A Helical Minibinder Against a MerR Family Regulator

The target is a MerR family transcriptional regulator from Desulfobacca acetoxidans, possibly a single domain of the protein.

Target sequence: MKDAAPLPEGGDSMAKYPQAPGKPGPPLFTRMVAAQLARVSLEFLSLCEAQDLLRPRELAGGEPGYSFEDIQRLVLIRRFHDLLGLDLEAVEVVLHLREQVLYLRARMEEMERRFTLKEKELLEEIESLRRRLAVLQE

Starting design: MSSSSEEELEADRRFLRSAKRRHARLAKLFDRILERIAKRRKDGKLTKKQERELAKLKESLDELEERLERFSRRVFGKR

Predicted structure:
């Protein structure tokens, strides 16, 4: 018997999954290599794919593969599954929560930097205008 | 220039309001995750490893809340 907790989807007009702060790299690793690097079985990887926790992309030879970032995600999935004792459905919720926190943090950092730069620019402009006004007639 | 700067400020204010709401939902979701994990255990408690792993996520949520509050004062409380 499983609790079917719905994922929280905000009422925002542009509700979509947030983009990662950095771009994921190209797929470079076969499914077998990715599983070995993440220390999971191919069976576990298949379960993750069935739950849409990972989506393989096409390698140059047409075979399904994963990027380094995908392998990092697979390591997180294994860790949450093993350490927290969560089924993969619940792991998806935890990963979503983590990704949303990281997204908001990155957006906050970018906004804070832009705001600080704008404050500095405005103060410099005000000081320049005060100097020109003080000259009166040049 | 002044109209473009005001548009950016209002956009930042809208983002902050939305970010606070989303943070509140994420904090509530975290609590539900804790309840789900505890419910699966017979003693109703998290293991030491579970607590440590989830503490990192909680600290991130708390840090984000504090940061949102501090920056919100810069954007809404100053004229």
């Amino acid at each position: 018997m499983k609790d079917a907790a719905p994922l929280p989807e905000g009422g925002d007009s542009m509700a979509k999954y947030p983009q990662a702060p950095g771009k994921p790299g190209p797929p470079l690793f076969t499914r077998m290599v990715a599983a070995q690097l993440a220390r999971v079985s191919l069976e576990f990887l298949s379960l993750c794919e069935a739950q849409d926790l990972l989506r393989p992309r096409e390698l140059a030879g047409g075979e399904p593969g994963y990027s380094f970032e995908d392998i990092q995600r697979l390591v997180l999935i294994r860790r949450f599954h093993d350490l927290l004792g969560l089924d993969l459905e619940a792991v998806e919720v935890v990963l979503h929560l983590r990704e949303q926190v990281l997204y908001l943090r990155a957006r906050m950092e970018e906004m804070e930097r832009r705001f600080t730069l704008k404050e500095k620019e405005l103060l410099e402009e005000i000081e320049s205008l005060r100097r020109r006004l003080a000259v009166l007639q040049e | 220039m002044s109209s473009s700067s005001e548009e950016e400020l209002e956009a930042d204010r809208r983002f902050l309001r939305s970010a606070k709401r989303r943070h509140a939902r994420l904090a509530k979701l975290f609590d539900r995750i804790l309840e789900r994990i505890a419910k699966r255990r017979k003693d109703g408690k998290l293991t030491k490893k579970q607590e440590r792993e989830l503490a990192k996520l909680k600290e991130s949520l708390d840090e984000l809340e504090e940061r949102l509050e501090r920056f919100s004062r810069r954007v809404f409380g100053k004229r």

The starting design is a 79-residue minibinder that lays two helices along a largely nonpolar, helical face of the target. Binder leucines, isoleucines and phenylalanines cover a strip running from the target's Leu84 and Leu86 past Leu97, Val101 and Met108 to Phe115. Salt bridges flank the strip, reaching the target's Arg79, Asp87, Arg105 and Glu112, among others. All structures and changes in binding described here come from computation, not experiment.

Every mutation is in the binder, and each mutant is made from, and compared with, the best design so far.

1. The first mutant combines Arg36 to His, Ile37 to Val and Phe71 to Met. Arg36 pairs with the target's Asp87, Ile37 rests on its Leu86, and Phe71 covers its Met108, Met111, Glu112 and Phe115. The mutant is predicted to bind more weakly and is set aside. Met71 keeps the same partners, but Val37 makes only marginal contact, and the salt bridges from both binder positions 36 and 40 to Asp87 disappear. The loosened hold on this target loop is the likely cost.

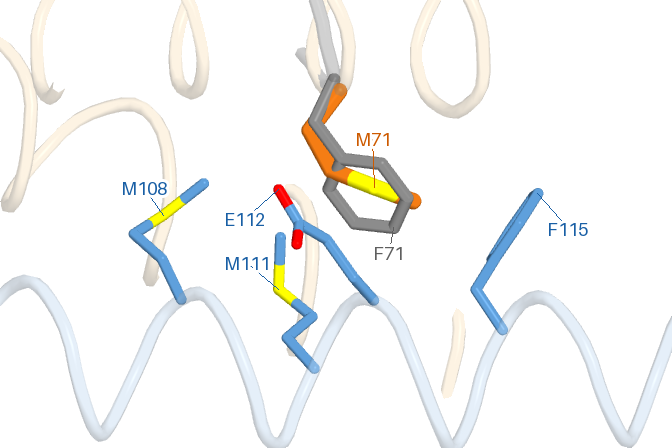
Phe71 to Met beside the target's Met108, Met111, Glu112 and Phe115, with the old side chain in gray, the new one in orange and target residues in blue. In every panel, a dashed line is a polar contact in that particular model; the text follows the consensus of the predictions, so the two can differ.

2. Leu29 to Ile alters a residue lying against the target's Val93, and Glu63 to Asp shortens one paired with its Arg105. Together they are predicted to improve binding, and both are carried forward in the best design so far. Asp63 retains the salt bridge, while Ile29 only grazes the target's Val93 and Leu97. These contacts offer no clear explanation for the gain.

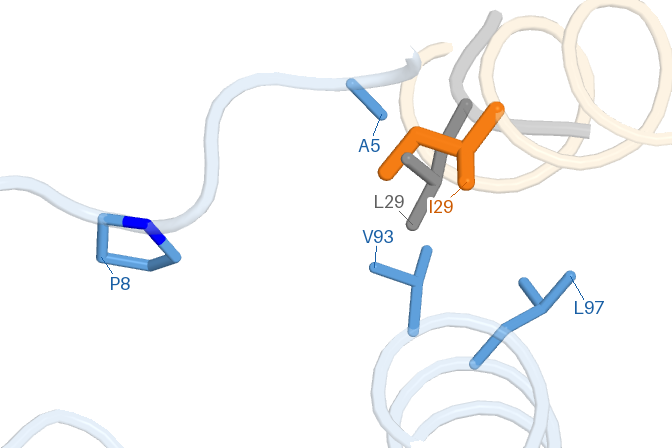
Leu29 to Ile, with the target's Ala5, Pro8, Val93 and Leu97.

3. Next come Phe15 to Trp, His23 to Phe and Glu53 to Val. Phe15 lies on the target's Arg107 and Met111, His23 brushes its Leu104, and Glu53 pairs with its Arg79 while leaning on Phe80, Leu83 and Leu84. The combination is predicted to be neutral and is not kept. Trp15 extends to the target's Leu104 and Met108, Phe23 stays peripheral, and Val53 keeps the nonpolar contacts without the salt bridge. Either that bridge matters little or the added packing offsets its loss.

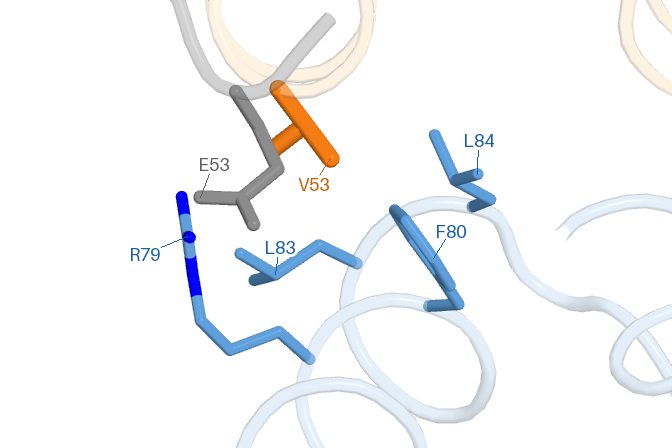
Glu53 to Val, with the target's Arg79, Phe80, Leu83 and Leu84.

4. Arg36 to Tyr replaces the partner of the target's Asp87. It comes with Gln50 to Arg, at a residue that now hydrogen-bonds to the backbone of the target's Leu83 and touches Leu84. The pair is computed to be unfavorable and is dropped. Tyr36 hydrogen-bonds to Asp87 and meets the target's Leu86 and Ala90, but a neutral hydroxyl may be a poor substitute for a positive charge. Arg50 loses the backbone bond, and the binder's Lys56 ends up near the like-charged Arg79 of the target.

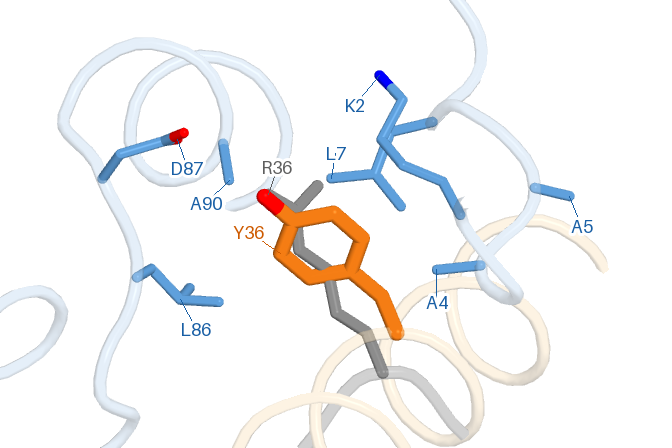
Arg36 to Tyr, with target residues including Leu86, Asp87 and Ala90.

5. This mutant carries Arg32 to Trp, Ile33 to Met and Leu64 to Arg. Arg32 has no lasting contact, whereas Ile33 sits on the target's Val94 and Leu64 on its Leu104. It is predicted to bind far more weakly and is discarded. No reliable bound arrangement emerges, so the new contacts are unknown. Arg64 is a plausible cause, since it puts a charge on the nonpolar strip close to the target's Arg105, but the other mutations may contribute.

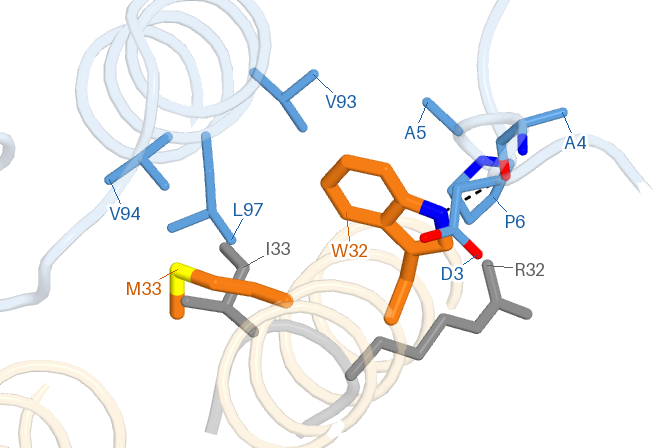
Arg32 to Trp and Ile33 to Met, with target residues including Val93, Val94 and Leu97.

6. Arg22 to Lys changes a neighbor of the target's Leu104, while Arg36 to Ala and Glu53 to Lys change the partners of its Asp87 and Arg79. The set is predicted to destabilize the complex and is not retained. Lys22 gains a hydrogen bond to the target's Gln100, but Ala36 makes no lasting contact and Lys53 places a positive charge beside Arg79. Valine at 53 was tolerated in mutant 3, so repulsion there and the lost pairing with Asp87 are the likelier costs.

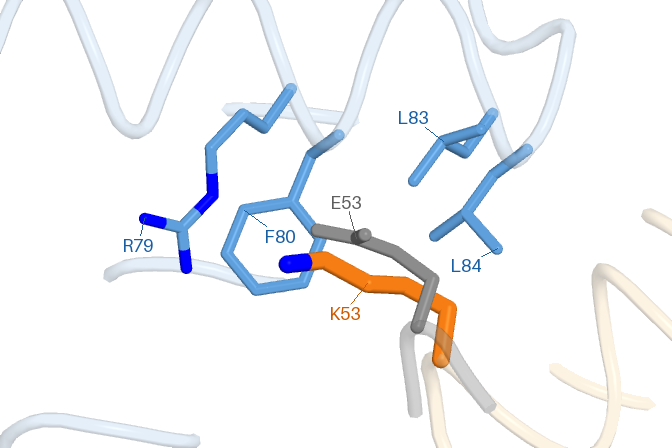
Glu53 to Lys, with the target's Arg79, Phe80, Leu83 and Leu84.

7. Arg36 to Val and Gln50 to Lys revisit the residues that engage the target's Asp87 and Leu83 backbone. They are predicted to impair binding severely, and neither is kept. Val36 has no steady partner, Lys50 retains only its contact with the target's Leu84, and the binder's Glu53 loses hold of the target's Arg79 and Phe80. Three polar links vanish around one loop, which may explain the size of the effect.

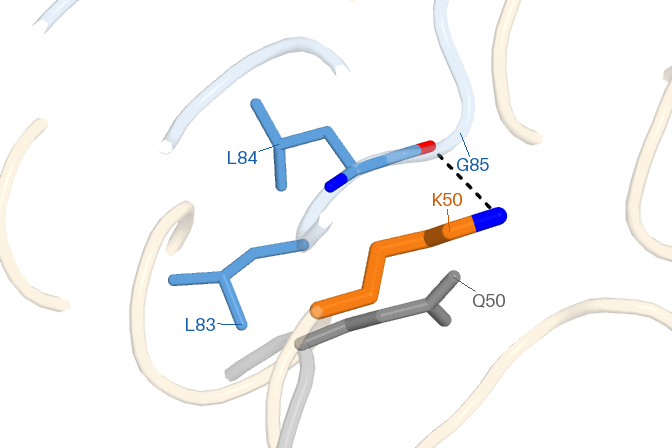
Gln50 to Lys, with the target's Leu83, Leu84 and Gly85.

8. Asp12 to Arg reverses the charge of a residue that touches the target's Met111 and pairs with its Arg114. Arg22 to Leu accompanies it, next to the target's Leu104. Binding is predicted to be essentially unchanged, so the best design so far stands. Arg12 moves onto the target's Phe115, and Leu22 meets its Tyr17 as well as Leu104. The salt bridges from binder positions 8 and 12 are lost, suggesting that these outlying charge pairs are replaceable.

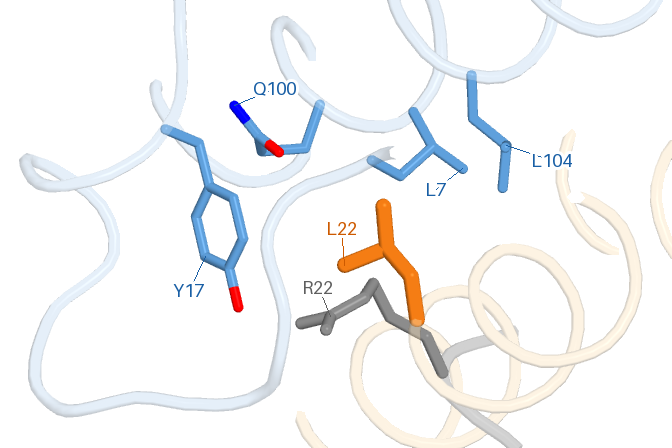
Arg22 to Leu, with the target's Leu7, Tyr17, Gln100 and Leu104.

9. Asp12 to Trp again replaces the partner of the target's Arg114, and Leu26 to Met alters a residue seated on its Leu97, Gln100 and Val101. The predicted effect is neutral, and the mutant is left behind. Trp12 spreads over the target's Met111, Arg114, Phe115 and Lys118. Met26 keeps the leucine's partners and adds Leu104, which the binder's Arg22 relinquishes. A flexible nonpolar chain seems an adequate stand-in for leucine here.

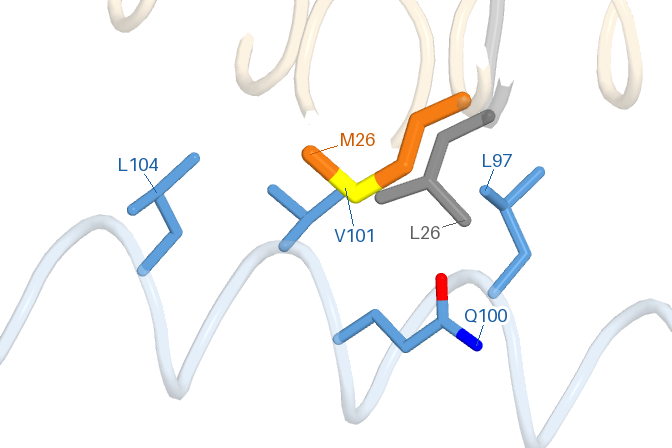
Leu26 to Met, with the target's Leu97, Gln100, Val101 and Leu104.

10. Glu8 pairs with the target's Arg114 and Lys118, and Leu57 lies against its Leu97 and Arg98. The mutations Glu8 to Leu and Leu57 to Gln are computed to be strongly unfavorable and are rejected. Leu8 scarcely reaches Arg114, and Gln57 only skims the target's Phe80 and Leu97. Since mutant 8 tolerated losing a Glu8 salt bridge, suspicion falls mainly on Gln57, whose polar amide is ill suited to a nonpolar site.

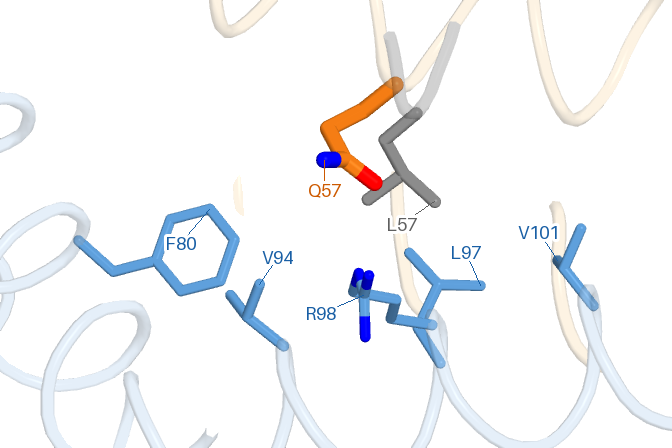
Leu57 to Gln, with the target's Phe80, Val94, Leu97, Arg98 and Val101.

11. Phe15 to Ser takes a ring away from the target's Arg107 and Met111. Arg74 to Phe changes a residue that rests on its Phe115 and pairs with Glu119. This mutant is predicted to bind about as tightly as before and is not adopted. Ser15 makes only faint contact, Phe74 stays on Phe115, and the binder's Leu64 picks up the target's Arg105 and Met108. With both tryptophan and serine tolerated, size at position 15 appears not to be critical.

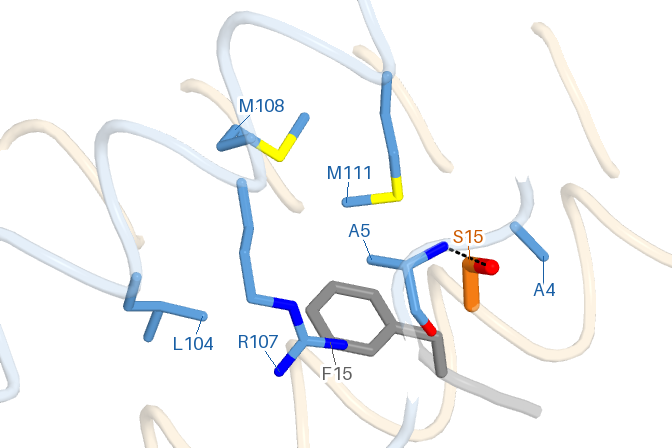
Phe15 to Ser, with target residues including Leu104, Arg107, Met108 and Met111.

12. Leu57 to Val, Leu68 to Ile and Arg74 to Glu act, respectively, at the target's Leu97 and Arg98, its Met108, and its Phe115 and Glu119. The trio is predicted to be deleterious and goes no further. Ile68 still meets Met108, but Val57 hardly reaches Leu97, and Glu74 loses the salt bridge and most contact with Phe115. Mutant 11 tolerated losing that bridge, so thinner packing is the likelier cause. Valine may simply be too short at 57.

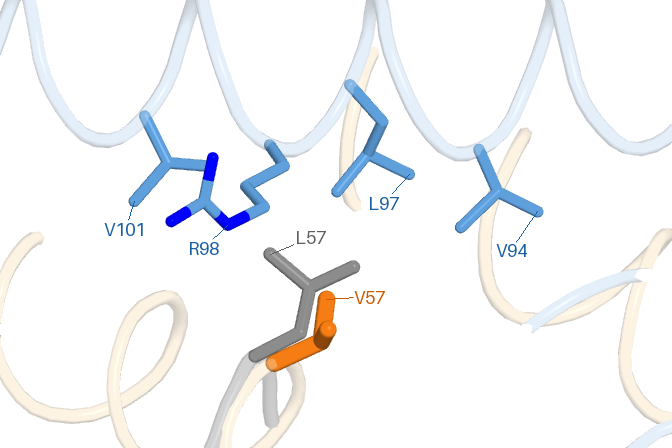
Leu57 to Val, with the target's Val94, Leu97, Arg98 and Val101.

13. Here the mutations are Leu16 to Asp, Ile29 to Tyr and Lys49 to Arg. Leu16 contacts the target's Met108, Ile29 grazes its Val93 and Leu97, and Lys49 touches its Leu83. Weaker binding is predicted, and the mutant is set aside. Tyr29 meets the target's Leu7 and Val93, Arg49 stays on Leu83, and Asp16 has no stable contact. A carboxylate facing the methionine surface may be costly, although several binder contacts around the target's Phe80, Leu83 and Leu84 are also lost.

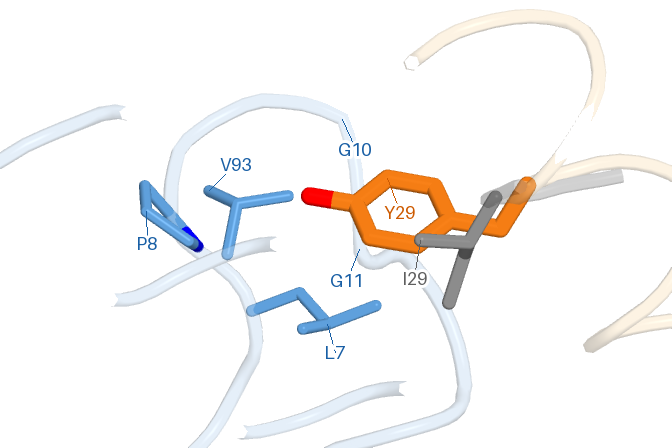
Ile29 to Tyr, with the old binder overlaid on the new pose and target residues including Leu7, Pro8 and Val93.

14. Arg36 to Gln removes the charge opposite the target's Asp87, and Ile37 to Leu reshapes a residue spanning its Leu84 and Leu86. The two are predicted to impair binding and are dropped. Gln36 finds no lasting partner, Leu37 keeps only Leu86, and the backbone hydrogen bond from the binder's Gln50 disappears. Once more, a weakened hold on this loop seems responsible.

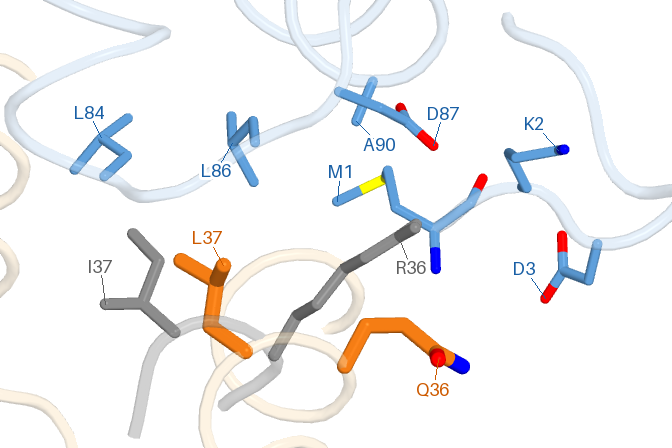
Arg36 to Gln and Ile37 to Leu, with target residues including Leu84, Leu86, Asp87 and Ala90.

15. Arg40 to Gln, Lys56 to Glu and Phe71 to Ala are made together. Arg40 now barely reaches the target's Gly85, Lys56 has no steady contact, and Phe71 covers the target's Met108, Met111, Glu112 and Phe115. The mutant is predicted to bind more tightly and becomes the best design so far, with all three mutations carried forward. Gln40 hydrogen-bonds to the backbone of the target's Leu84 and Gly85, which may secure the loop. Glu56 has no direct partner but could ease repulsion from the target's Arg79. Ala71 gives up most of the ring's packing, so the ring appears dispensable, though the credit cannot be divided among the three.

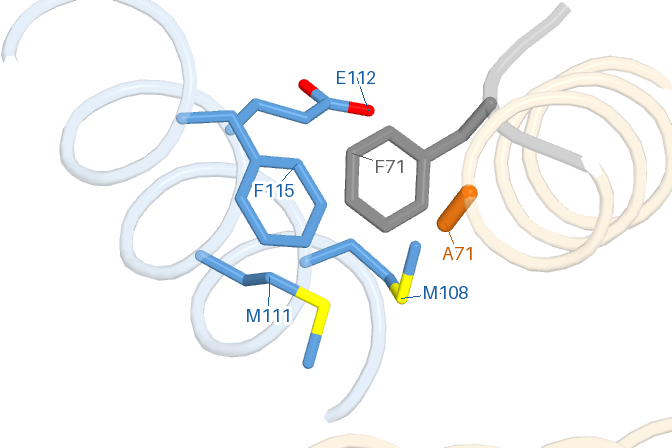
Phe71 to Ala, with the target's Met108, Met111, Glu112 and Phe115.

16. Glu7 to Ala, Lys49 to Ile and Glu59 to Asp all involve residues with no persistent target contact in the current design. They are predicted to be neutral and are not carried forward. Ala7 and Asp59 remain unengaged. Ile49 settles on the target's Leu83 while the binder's Gln50 loses its hydrogen bond to that residue, perhaps an even trade.

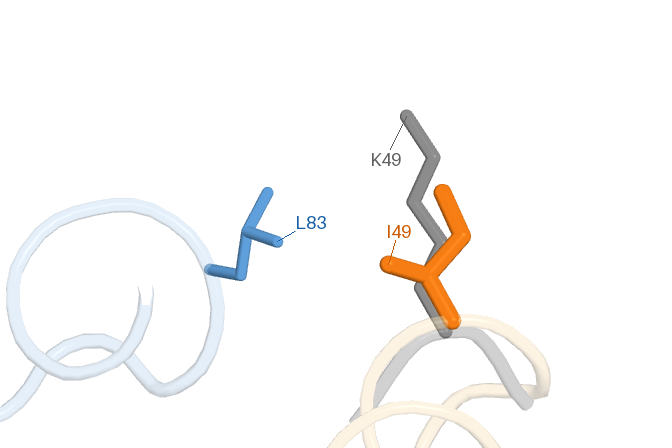
Lys49 to Ile, with the target's Leu83.

17. Ala19 to Phe, Ile29 to Val and Ile33 to Trp all lie on the binder's first helix. Ala19 brushes the target's Leu104, Ile29 skims its Pro8, Val93 and Leu97, and Ile33 rests on its Val94. The combination is predicted to destabilize the complex and is not kept. Phe19 reaches the target's Leu104 and Met108, Val29 meets Leu97, and Trp33 covers Leu86, Ala90, Val93 and Val94, hydrogen-bonding to the Ala90 backbone. However, the binder shifts: its Phe15 and Leu16 leave Met108, and its Leu26 leaves Leu97. The bulky rings probably make their contacts at the expense of the overall fit.

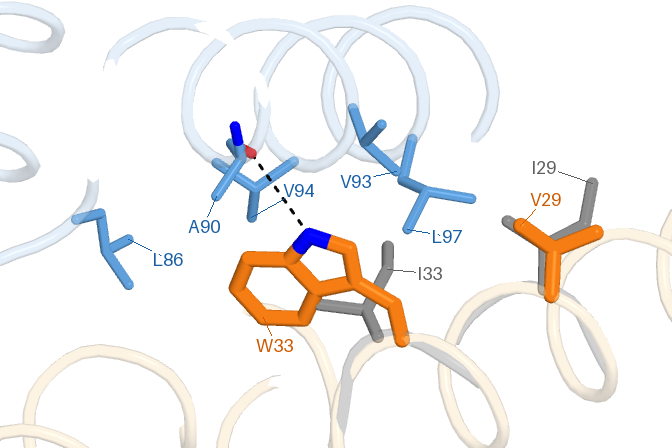
Ile33 to Trp and Ile29 to Val, with the old binder overlaid on the new pose and the target's Leu86, Ala90, Val93, Val94 and Leu97.

The best design overall is mutant 15, which differs from the start by Leu29 to Ile, Arg40 to Gln, Lys56 to Glu, Glu63 to Asp and Phe71 to Ala. It is predicted to bind far more tightly than the starting design, and its interface is modelled with confidence.

Final design: MSSSSEEELEADRRFLRSAKRRHARLAKIFDRILERIAKQRKDGKLTKKQERELAELKESLDDLEERLERASRRVFGKR

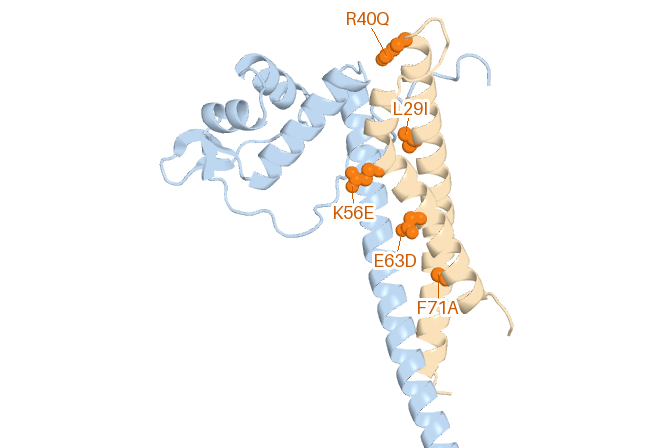
The final complex, with the target in pale blue, the binder in pale orange and the side chains that differ from the start as orange spheres.

Because every mutant carries several mutations, the lessons for individual positions are inferences. The predictions favor medium-sized nonpolar side chains along the target's strip from Val94 to Met108: isoleucine at binder position 33, leucine or methionine at 26, and leucine at 16, 57 and 64. Polar or charged residues at 16, 57 or 64, a shorter chain at 57, and added rings at 19 and 33 all occur in mutants with weaker predicted binding.

Around the target's Leu83 to Asp87, the predictions favor Arg36 for its salt bridge, Ile37 for packing, and glutamines at 40 and 50 for backbone hydrogen bonds. Every mutant lacking Arg36 is computed to be unfavorable, as are those with a positive charge at 50 or 53. The final design also keeps acids opposite the target's arginines, with Glu53 at Arg79 and Asp63 at Arg105. Binder positions 12, 15, 22 and 71 appear more permissive, and extra bulk at 12 or 15 brings no predicted gain. Overall, the predictions favor a well-fitted aliphatic core with polar anchors on the target's loop over simply covering more surface.